Engineer: The target is a universal stress protein from Planctomycetota: MSDSILVPVDFSDVTEAVLAEAAAAAKAHGAKVWLIHVAAPEPSFVGYEVGPVFIREDVAEQLRQQHQKLQQYQQLLREQSVETTAMLVPGDPARKIPEEAARLQPRMIVLGSHGHGALHQLLAGSVCQAVLKQRLCPVLVVPAPAKK

The starting minibinder is: SFKELADEIIDLLNKYQESKAYKKLDELYERVQDETVDEIYKGYYEGSKKNKKILKEFEKELEEIKKELQ

Structure prediction before any mutation:
């Protein structure tokens, strides 16, 4: 039975709460977790094609570290006996996450109400809006922790 | 490409969650994804040719794992 939950994360203050809800849902359904982070566009994408090599290498190192961080979250879920695959995908989260949801056909999506650096305080983040408009599956929206 | 191979493996992981070969497939995915991250962002213009051998080795490994998927 391929029963799965798609869990977008952005390493923000909401990430731990998202992972907690995702783990609970995965255990309740006996479902696998697809843990996805959509990283900044490829360097050639953002006009680095003629830039210094060390700038490209710095961006690549940052993305490698994001991948390792995602793998650390994957391991934390696996330690709770939740089968988890970590996916690092370059691109725009509001476009890529709906694309991966359509491809993977998860039973639900668990995501935060706003993204990393969403200091503009939109009512719902662009990822959340895109996923809800898609109407593929139930969506569990996890609010950010209250700040003092 | 490494990205195309990673995408194929993701589809197989989604389809064969109950297979005894699932762990081998998952471990292969992680190695392919590591190369995908490096090739896309570090060596996209100069590394693709030198990684052709590695890609072929991963493709062979995937074909062996596919024989075990049920």
């Amino acid at each position: 039975m391929s029963d799965s939950i798609l869990v977008p994360v952005d390493f923000s203050d909401v990430t731990e709460a998202v992972l907690a809800e995702a783990a609970a849902a995965a255990k309740a359904h006996g479902a696998k977790v697809w843990l996805i982070h959509v990283a900044a566009p490829e360097p050639s994408f953002v006009g680095y094609e003629v830039g210094p090599v060390f700038i490209r290498e710095d961006v690549a190192e940052q993305l490698r570290q994001q991948h390792q961080k995602l793998q650390q979250y994957q391991q934390l879920l696996r330690e709770q006996s939740v089968e988890t695959t970590a996916m690092l995908v370059p691109g725009d989260p509001a476009r890529k996450i709906p694309e991966e949801a359509a491809r993977l056909q998860p039973r639900m999506i668990v995501l935060g109400s706003h993204g990393h650096g969403a200091l503009h305080q939109l009512l719902a983040g662009s990822v959340c809006q895109a996923v809800l408009k898609q109407r593929l599956c139930p969506v569990l929206v996890v609010p950010a922790p209250a700040k003092k | 490409s490494f990205k195309e191979l990673a995408d194929e493996i993701i589809d197989l992981l989604n389809k064969y969650q109950e297979s005894k070969a699932y762990k081998k497939l998952d471990e292969l995915y992680e190695r392919v994804q590591d190369e995908t991250v490096d090739e896309i962002y570090k060596g996209y213009y100069e590394g693709s040719k030198k990684n052709k051998k590695i890609l072929k080795e991963f493709e062979k490994e995937l074909e062996e794992i596919k024989k075990e998927l049920q």

Analyst: Nothing here comes from a binding experiment; structures and outcomes alike are computed predictions.

Engineer: For binding to the target, is the binder with N14S and Y29M an upgrade or a downgrade?

Analyst: A predicted downgrade, so the starting design remains the parent sequence. In the binder's first helix, serine 14 still meets target W34 but loses the asparagine's contact and backbone hydrogen bond with target L104. In the second helix, Y29 lies against target T85 and bonds to the A86 backbone, whereas methionine only grazes them. Either mutation could be responsible.

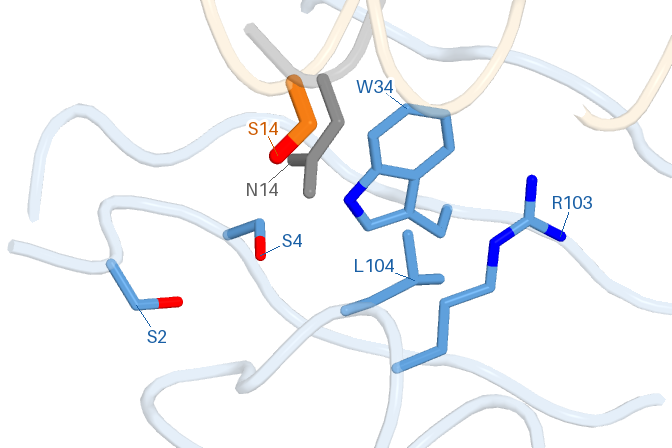
N14S, with the old side chain in gray, the new one in orange, and target residues including W34 and L104 in blue. Only one of the repeated predictions is pictured each time, with dashes for its possible hydrogen bonds; some don't hold up in repeat predictions, and the text doesn't count them.

Engineer: Would I10E with N14L tighten or loosen the grip on the target?

Analyst: Loosen it, by prediction. Binder I10 nestles among target W34, M87 and R103. Glutamate keeps those neighbors and forms a salt bridge with R103, but puts a negative charge near target E100 in a partly oily site, which may be the cost. Leucine 14 still touches target W34 and L104, but its side chain cannot hydrogen-bond.

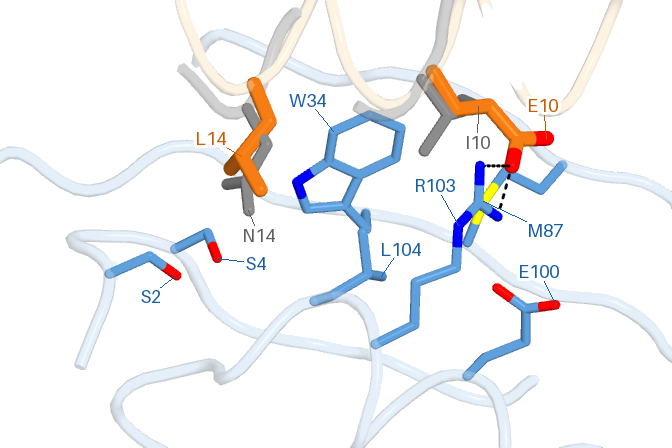
I10E and N14L beside target W34, M87, E100, R103 and L104.

Engineer: Should A6K with D11N be considered a downgrade from the parent sequence?

Analyst: No, a predicted upgrade, and it becomes the parent sequence. Binder A6 has no lasting contact, while the longer lysine reaches from the first helix to hydrogen-bond with the backbone of target L88. Asparagine 11 replaces a salt bridge to target R103 with a hydrogen bond. Binder N14 also gains a bond to target W34, and binder Q33 one to the target's A86 backbone.

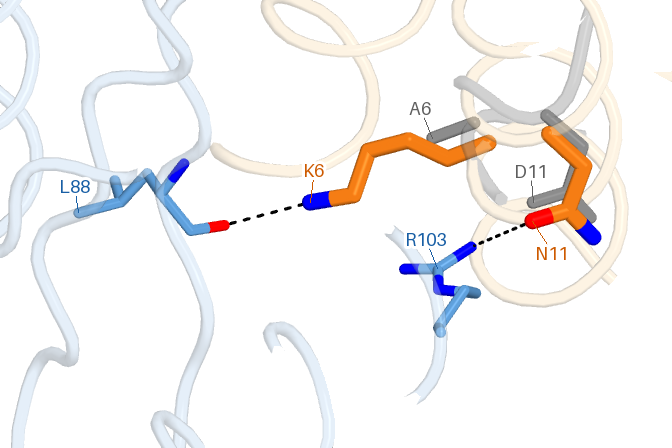
A6K and D11N with target L88 and R103.

Engineer: Is V37I with Y44F likely to strengthen binding?

Analyst: No, it is predicted to be about neutral, so neither is kept. Isoleucine 37 keeps valine's contact with target H67 and adds L88. In the binder's loop, phenylalanine 44 settles against target G47 and R56, where tyrosine only brushes F45. Losses elsewhere, including binder E30's salt bridge to target R78, may offset these gains.

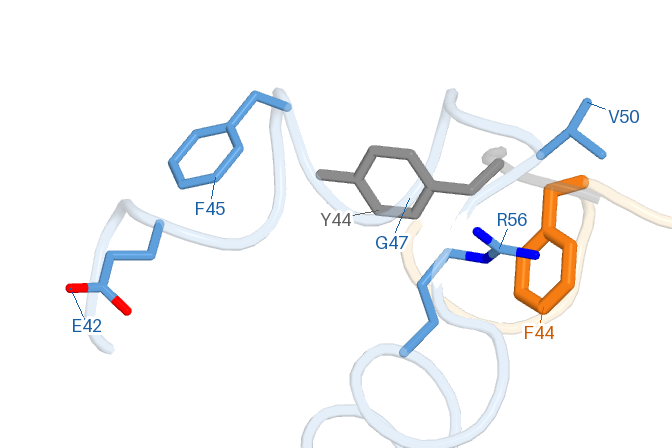
Y44F near target F45, G47 and R56.

Engineer: Is the design with E30W and I40L an upgrade or a downgrade?

Analyst: Neither; the model has it as a sideways move. Tryptophan 30 exchanges glutamate's polar links to target Q74 and R78 for contact with H67, Q71 and A86. Leucine 40 stays against target L63 and P90 and adds L88. The binder shifts and sheds hydrogen bonds elsewhere, so the added hydrophobic contact may only break even.

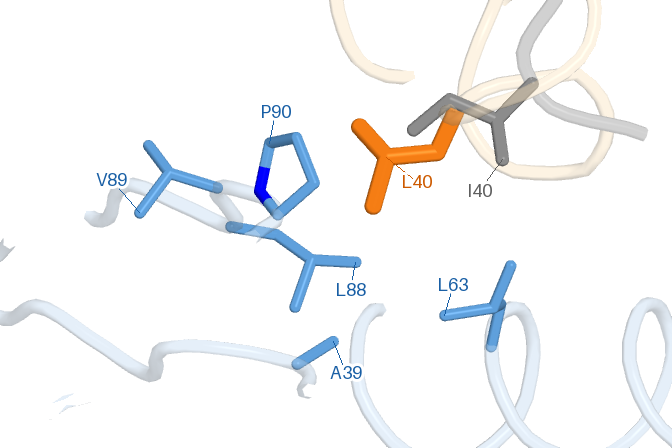
I40L among target L63, L88 and P90.

Engineer: Would I10Q with Y29V tighten or loosen the grip?

Analyst: Loosen it greatly, in the prediction. Glutamine 10 hydrogen-bonds to target R103 but sets a polar group against W34 and M87. Valine 29 hardly reaches the target strand around T85 and loses tyrosine's bond to the A86 backbone. Binder N14 also comes off target W34. Disturbing both helices at once may explain the size of the drop.

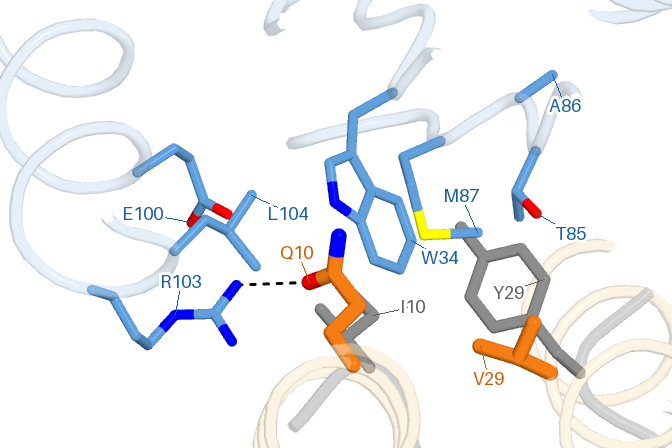
I10Q and Y29V with target W34, T85, A86, M87 and R103.

Engineer: Does N14K with Y41R count as a downgrade from the parent sequence?

Analyst: No, essentially a lateral move as computed. Lysine 14 stays against target W34 and L104 without asparagine's hydrogen bonds. Arginine 41 keeps tyrosine's contact with target A60, though near the like-charged R64. Binder Y29's bond to target A86 goes too, suggesting that neither it nor N14's bonds are essential.

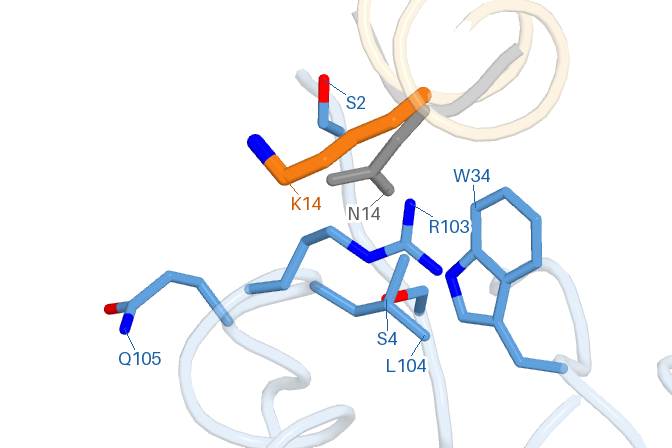
N14K beside target S2, W34 and L104.

Engineer: Is Q17M with E30D likely to strengthen binding?

Analyst: No, the expected effect is neutral. In the binder's loop, methionine 17 keeps glutamine's contacts with target S2 and K32 and adds D3. The shorter aspartate 30 retains the salt bridge to target R78 but loses the hydrogen bond to Q74. These look like small trades, and the parent sequence stands.

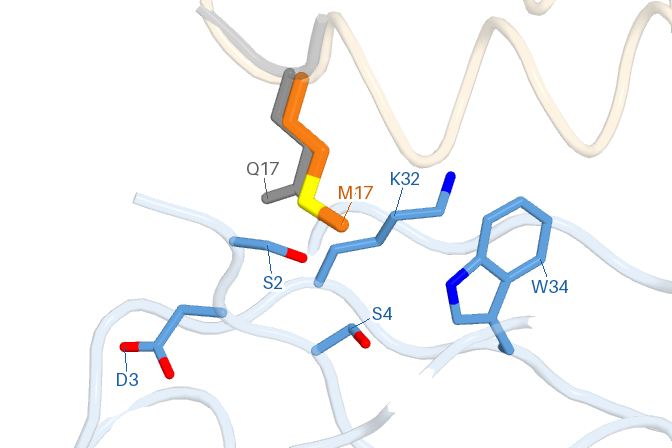
Q17M near target S2, D3 and K32.

Engineer: For binding, is K6M with D34F an upgrade or a downgrade?

Analyst: A downgrade, the model says. Methionine 6 cannot make lysine's hydrogen bond to the target's L88 backbone and finds no stable partner. Phenylalanine 34 rests on target H67, which aspartate only skims, but binder N14, Y22 and Y29 each lose a hydrogen bond. The new ring contact apparently fails to cover the combined losses.

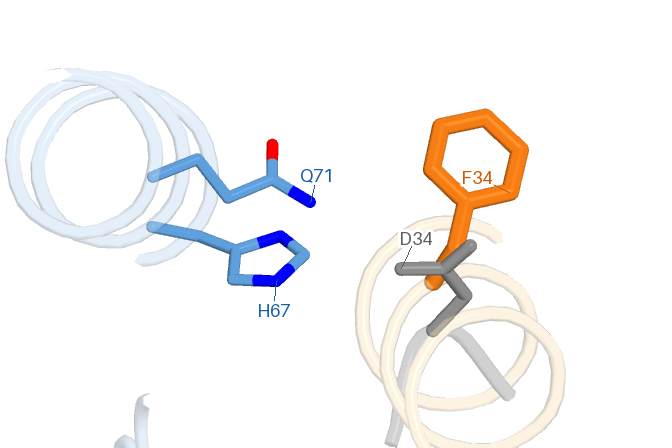
D34F with target H67 and Q71.

Engineer: Would D38S with Y45H tighten or loosen the grip?

Analyst: Likely neither, going by the prediction. Both sit in the binder's loop. Position 38 has no lasting target contact as either residue, and histidine 45 gives up only tyrosine's faint touch on target R56 and E57. There seems to be little to lose at either position in this pose.

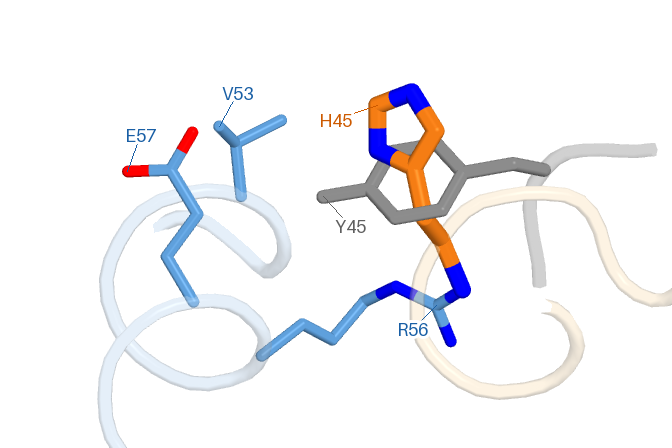
Y45H near target V53, R56 and E57.

Engineer: Should we regard D26I with Y44F as a downgrade?

Analyst: Yes, a predicted downgrade. Isoleucine 26 touches target T85 and removes a like-charge pairing with E83, but forfeits aspartate's salt bridge to R78. Phenylalanine 44 leans on target R56, while binder N14 leaves target W34. Since Y44F also appears in a neutral design, D26I is the likelier cause, though it is not isolated.

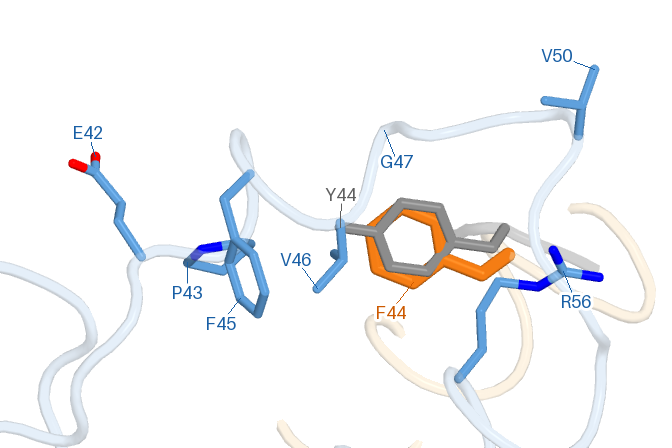
Y44F with target F45, G47, V50 and R56.

Engineer: Is I10L with Q17K likely to strengthen binding?

Analyst: No, it is expected to weaken it. Leucine 10 keeps target W34 and M87 but loses isoleucine's contact with R103. Lysine 17 bonds to the backbone of target S2 instead of lying against S2 and K32. Shape may matter at position 10 as well as hydrophobicity, although the lysine could share the blame.

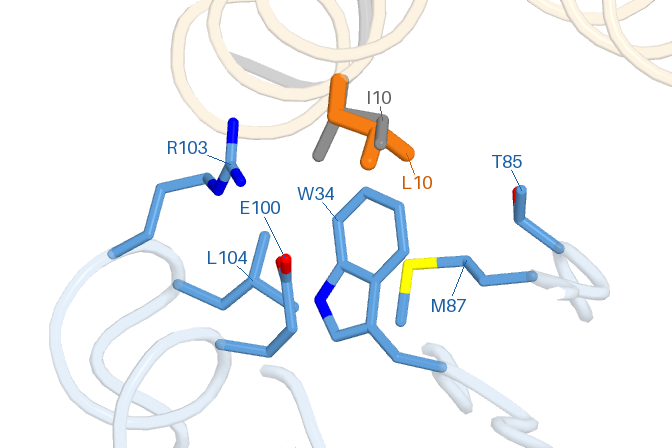
I10L among target W34, M87 and R103.

Engineer: Is N11D with K42A an upgrade or a downgrade?

Analyst: Neither; a sideways move in the model. Aspartate 11 restores the original salt bridge to target R103 in place of a hydrogen bond. Binder K42 has no steady partner, and alanine merely grazes target R64. This hints that A6K matters more than D11N in their joint gain. The parent sequence keeps N11.

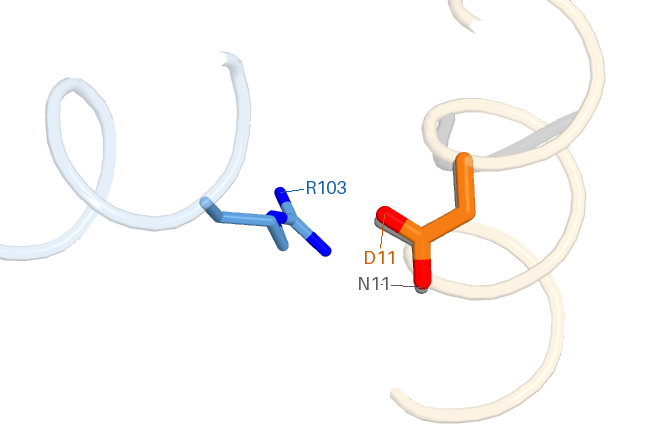
N11D beside target R103.

Engineer: Would Y22V with Q33N tighten or loosen the grip?

Analyst: Loosen it sharply, as modelled. Binder Y22 hydrogen-bonds to target K32 and E83, and valine holds neither. Binder Q33 bonds to the backbone of target A86 and L88, which asparagine, one carbon shorter, scarcely reaches. The pose shifts, plausibly because the second helix loses two anchors together.

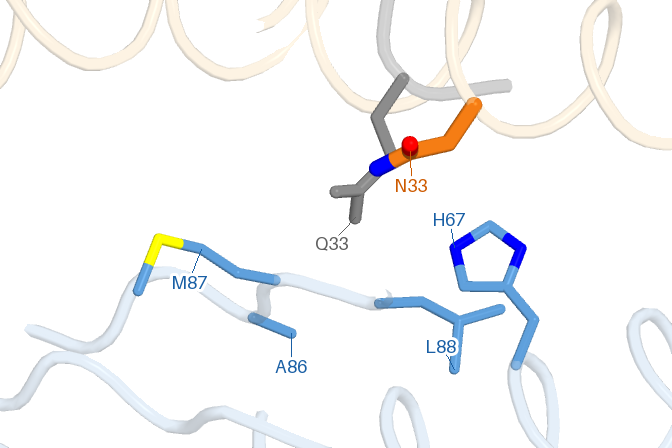
Q33N with target H67, A86, M87 and L88.

Engineer: Should Y22F with Y44F be considered a downgrade from the parent sequence?

Analyst: Yes, a computed downgrade. Phenylalanine 22 still lies against target K32 and E83, but without the hydroxyl it bonds to neither. Position 44 only exchanges a glancing contact with target F45 for one with R56. That points to the Y22 hydroxyl as useful, without proving it.

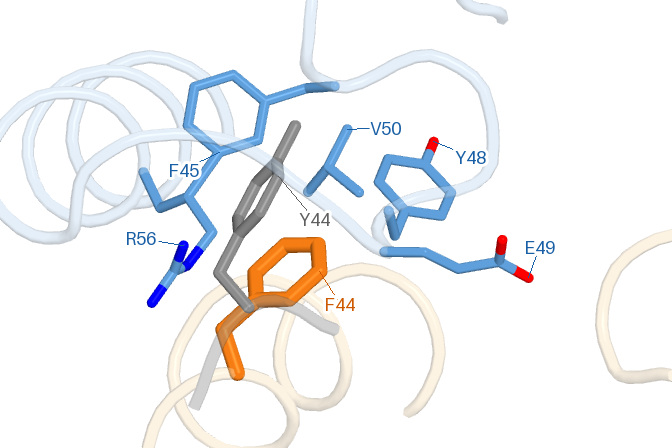
Y44F near target F45, V50 and R56, with the old binder laid onto the new pose.

Engineer: Is I10D with Y41Q likely to strengthen binding?

Analyst: No, the prediction is weaker binding. Like glutamate, aspartate 10 pairs with target R103 but brings charge beside W34, M87 and the acidic E100. Binder K6 loses its bond to target L88 and sits near the like-charged R103. Glutamine 41 preserves the contact with target A60, so position 10 is the stronger suspect.

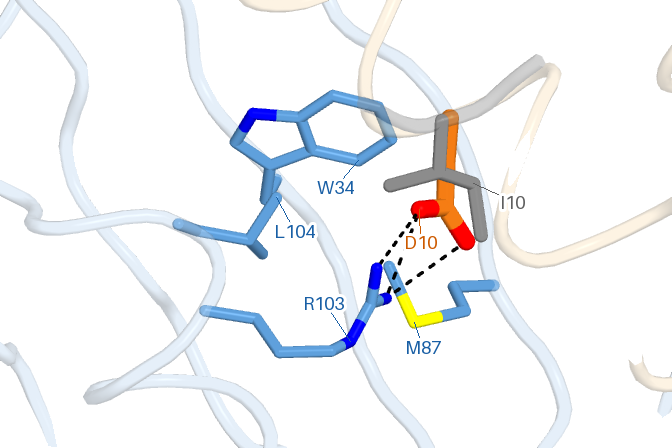
I10D among target W34, M87, R103 and L104.

Engineer: For binding to the target, is E30Y with K42Y an upgrade or a downgrade?

Analyst: A predicted upgrade, and the new parent sequence. Tyrosine 30 gives up glutamate's links to target Q74 and R78 to rest on Q71. Tyrosine 42 meets target R56, where lysine has no lasting contact. The binder shifts, losing K6's bond to target L88, while its Y29, V37 and D38 gain contact with target M87, L63 and A60, respectively. The benefit may come from this reseating, and neither tyrosine can be credited alone.

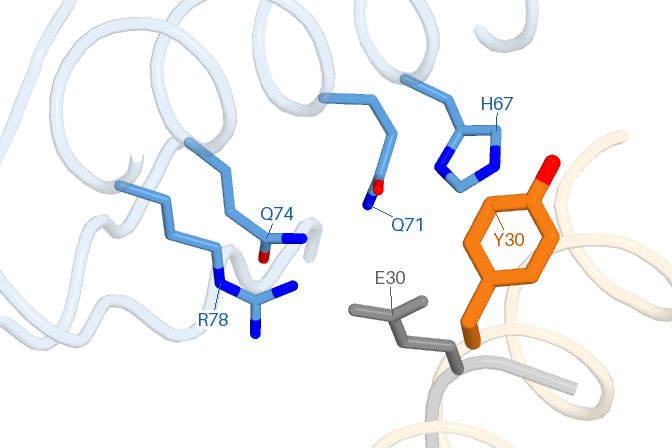
E30Y with target H67, Q71, Q74 and R78.

Engineer: Would D34Q with Y41G tighten or loosen that grip?

Analyst: Loosen it, the model suggests. In the shifted pose, binder D34 forms a salt bridge with target R64 and a hydrogen bond with H67; glutamine keeps only the H67 bond. Binder Y41 now fits among target A40, P41, L63 and P90 and bonds to the backbone of A39 and A40. Glycine has no side chain to fill that space, so both losses plausibly count.

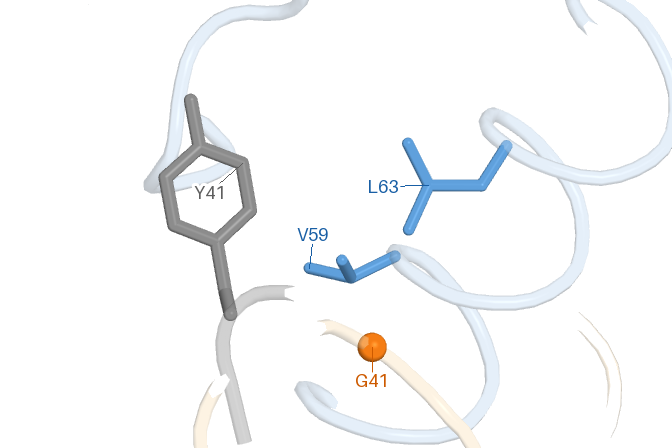
Y41G near target V59 and L63, with the old binder laid onto the new pose.

Engineer: Is D34Q with D38I a downgrade from the parent sequence?

Analyst: Yes, a large predicted downgrade. Here glutamine 34 loses target R64 and only brushes H67. Isoleucine 38 gives up aspartate's contact with target A60, and binder I40 comes away from target L88 and V89. Removing two acids near the target's positive R64 may unsettle this whole stretch.

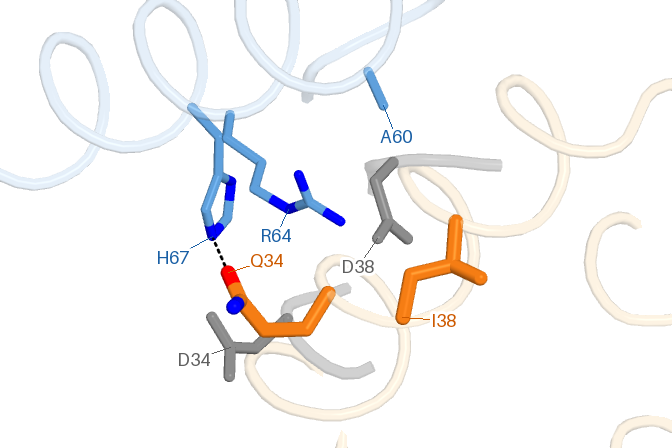
D34Q and D38I with target A60, R64 and H67.

Engineer: Which design is best overall?

Analyst: The one carrying A6K, D11N, E30Y and K42Y, predicted to be far better than the start, with a confidently modelled interface: SFKELKDEIINLLNKYQESKAYKKLDELYYRVQDETVDEIYYGYYEGSKKNKKILKEFEKELEEIKKELQ

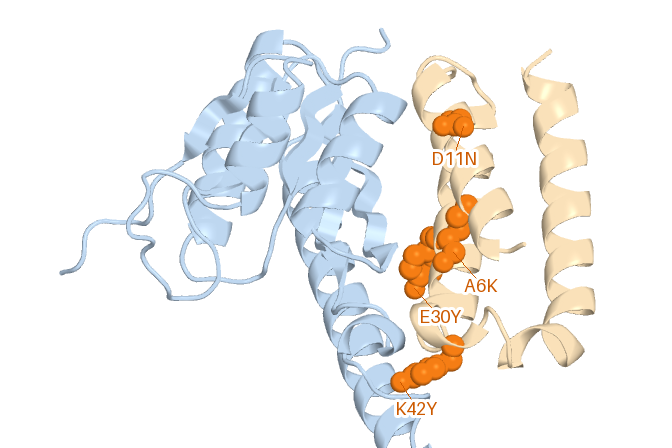
The final complex, with the target in pale blue, the binder in pale orange, and the side chains of A6K, D11N, E30Y and K42Y as orange spheres.

Engineer: What does this target want from a binder?

Analyst: The mutations come in pairs, so each position's role is an inference. On the binder's first helix, the predictions favor isoleucine at 10, against target W34, M87 and R103. Binder D7 and either asparagine or aspartate at 11 also engage R103. Lysine is favored at 6, though its hydrogen bond is absent from the final pose.

On the second helix, they favor tyrosine at 22 for its bonds to target K32 and E83, an acid at 26 facing target R78, and an aromatic ring at 29 over target T85 and M87. Position 33 appears to need glutamine's reach to the target's A86 and L88 backbone. Tyrosines at 30 and 42 are favored together, and in the resulting pose so are aspartates at 34 and 38 and tyrosine at 41, with binder V37 and I40 covering target L63.

The predictions argue against polar or charged residues at 10, shortening 29 or 33, dropping the hydroxyl at 22, and stripping away the acids or the Y41 ring. Extra hydrophobic contact alone is no assurance of better predicted binding.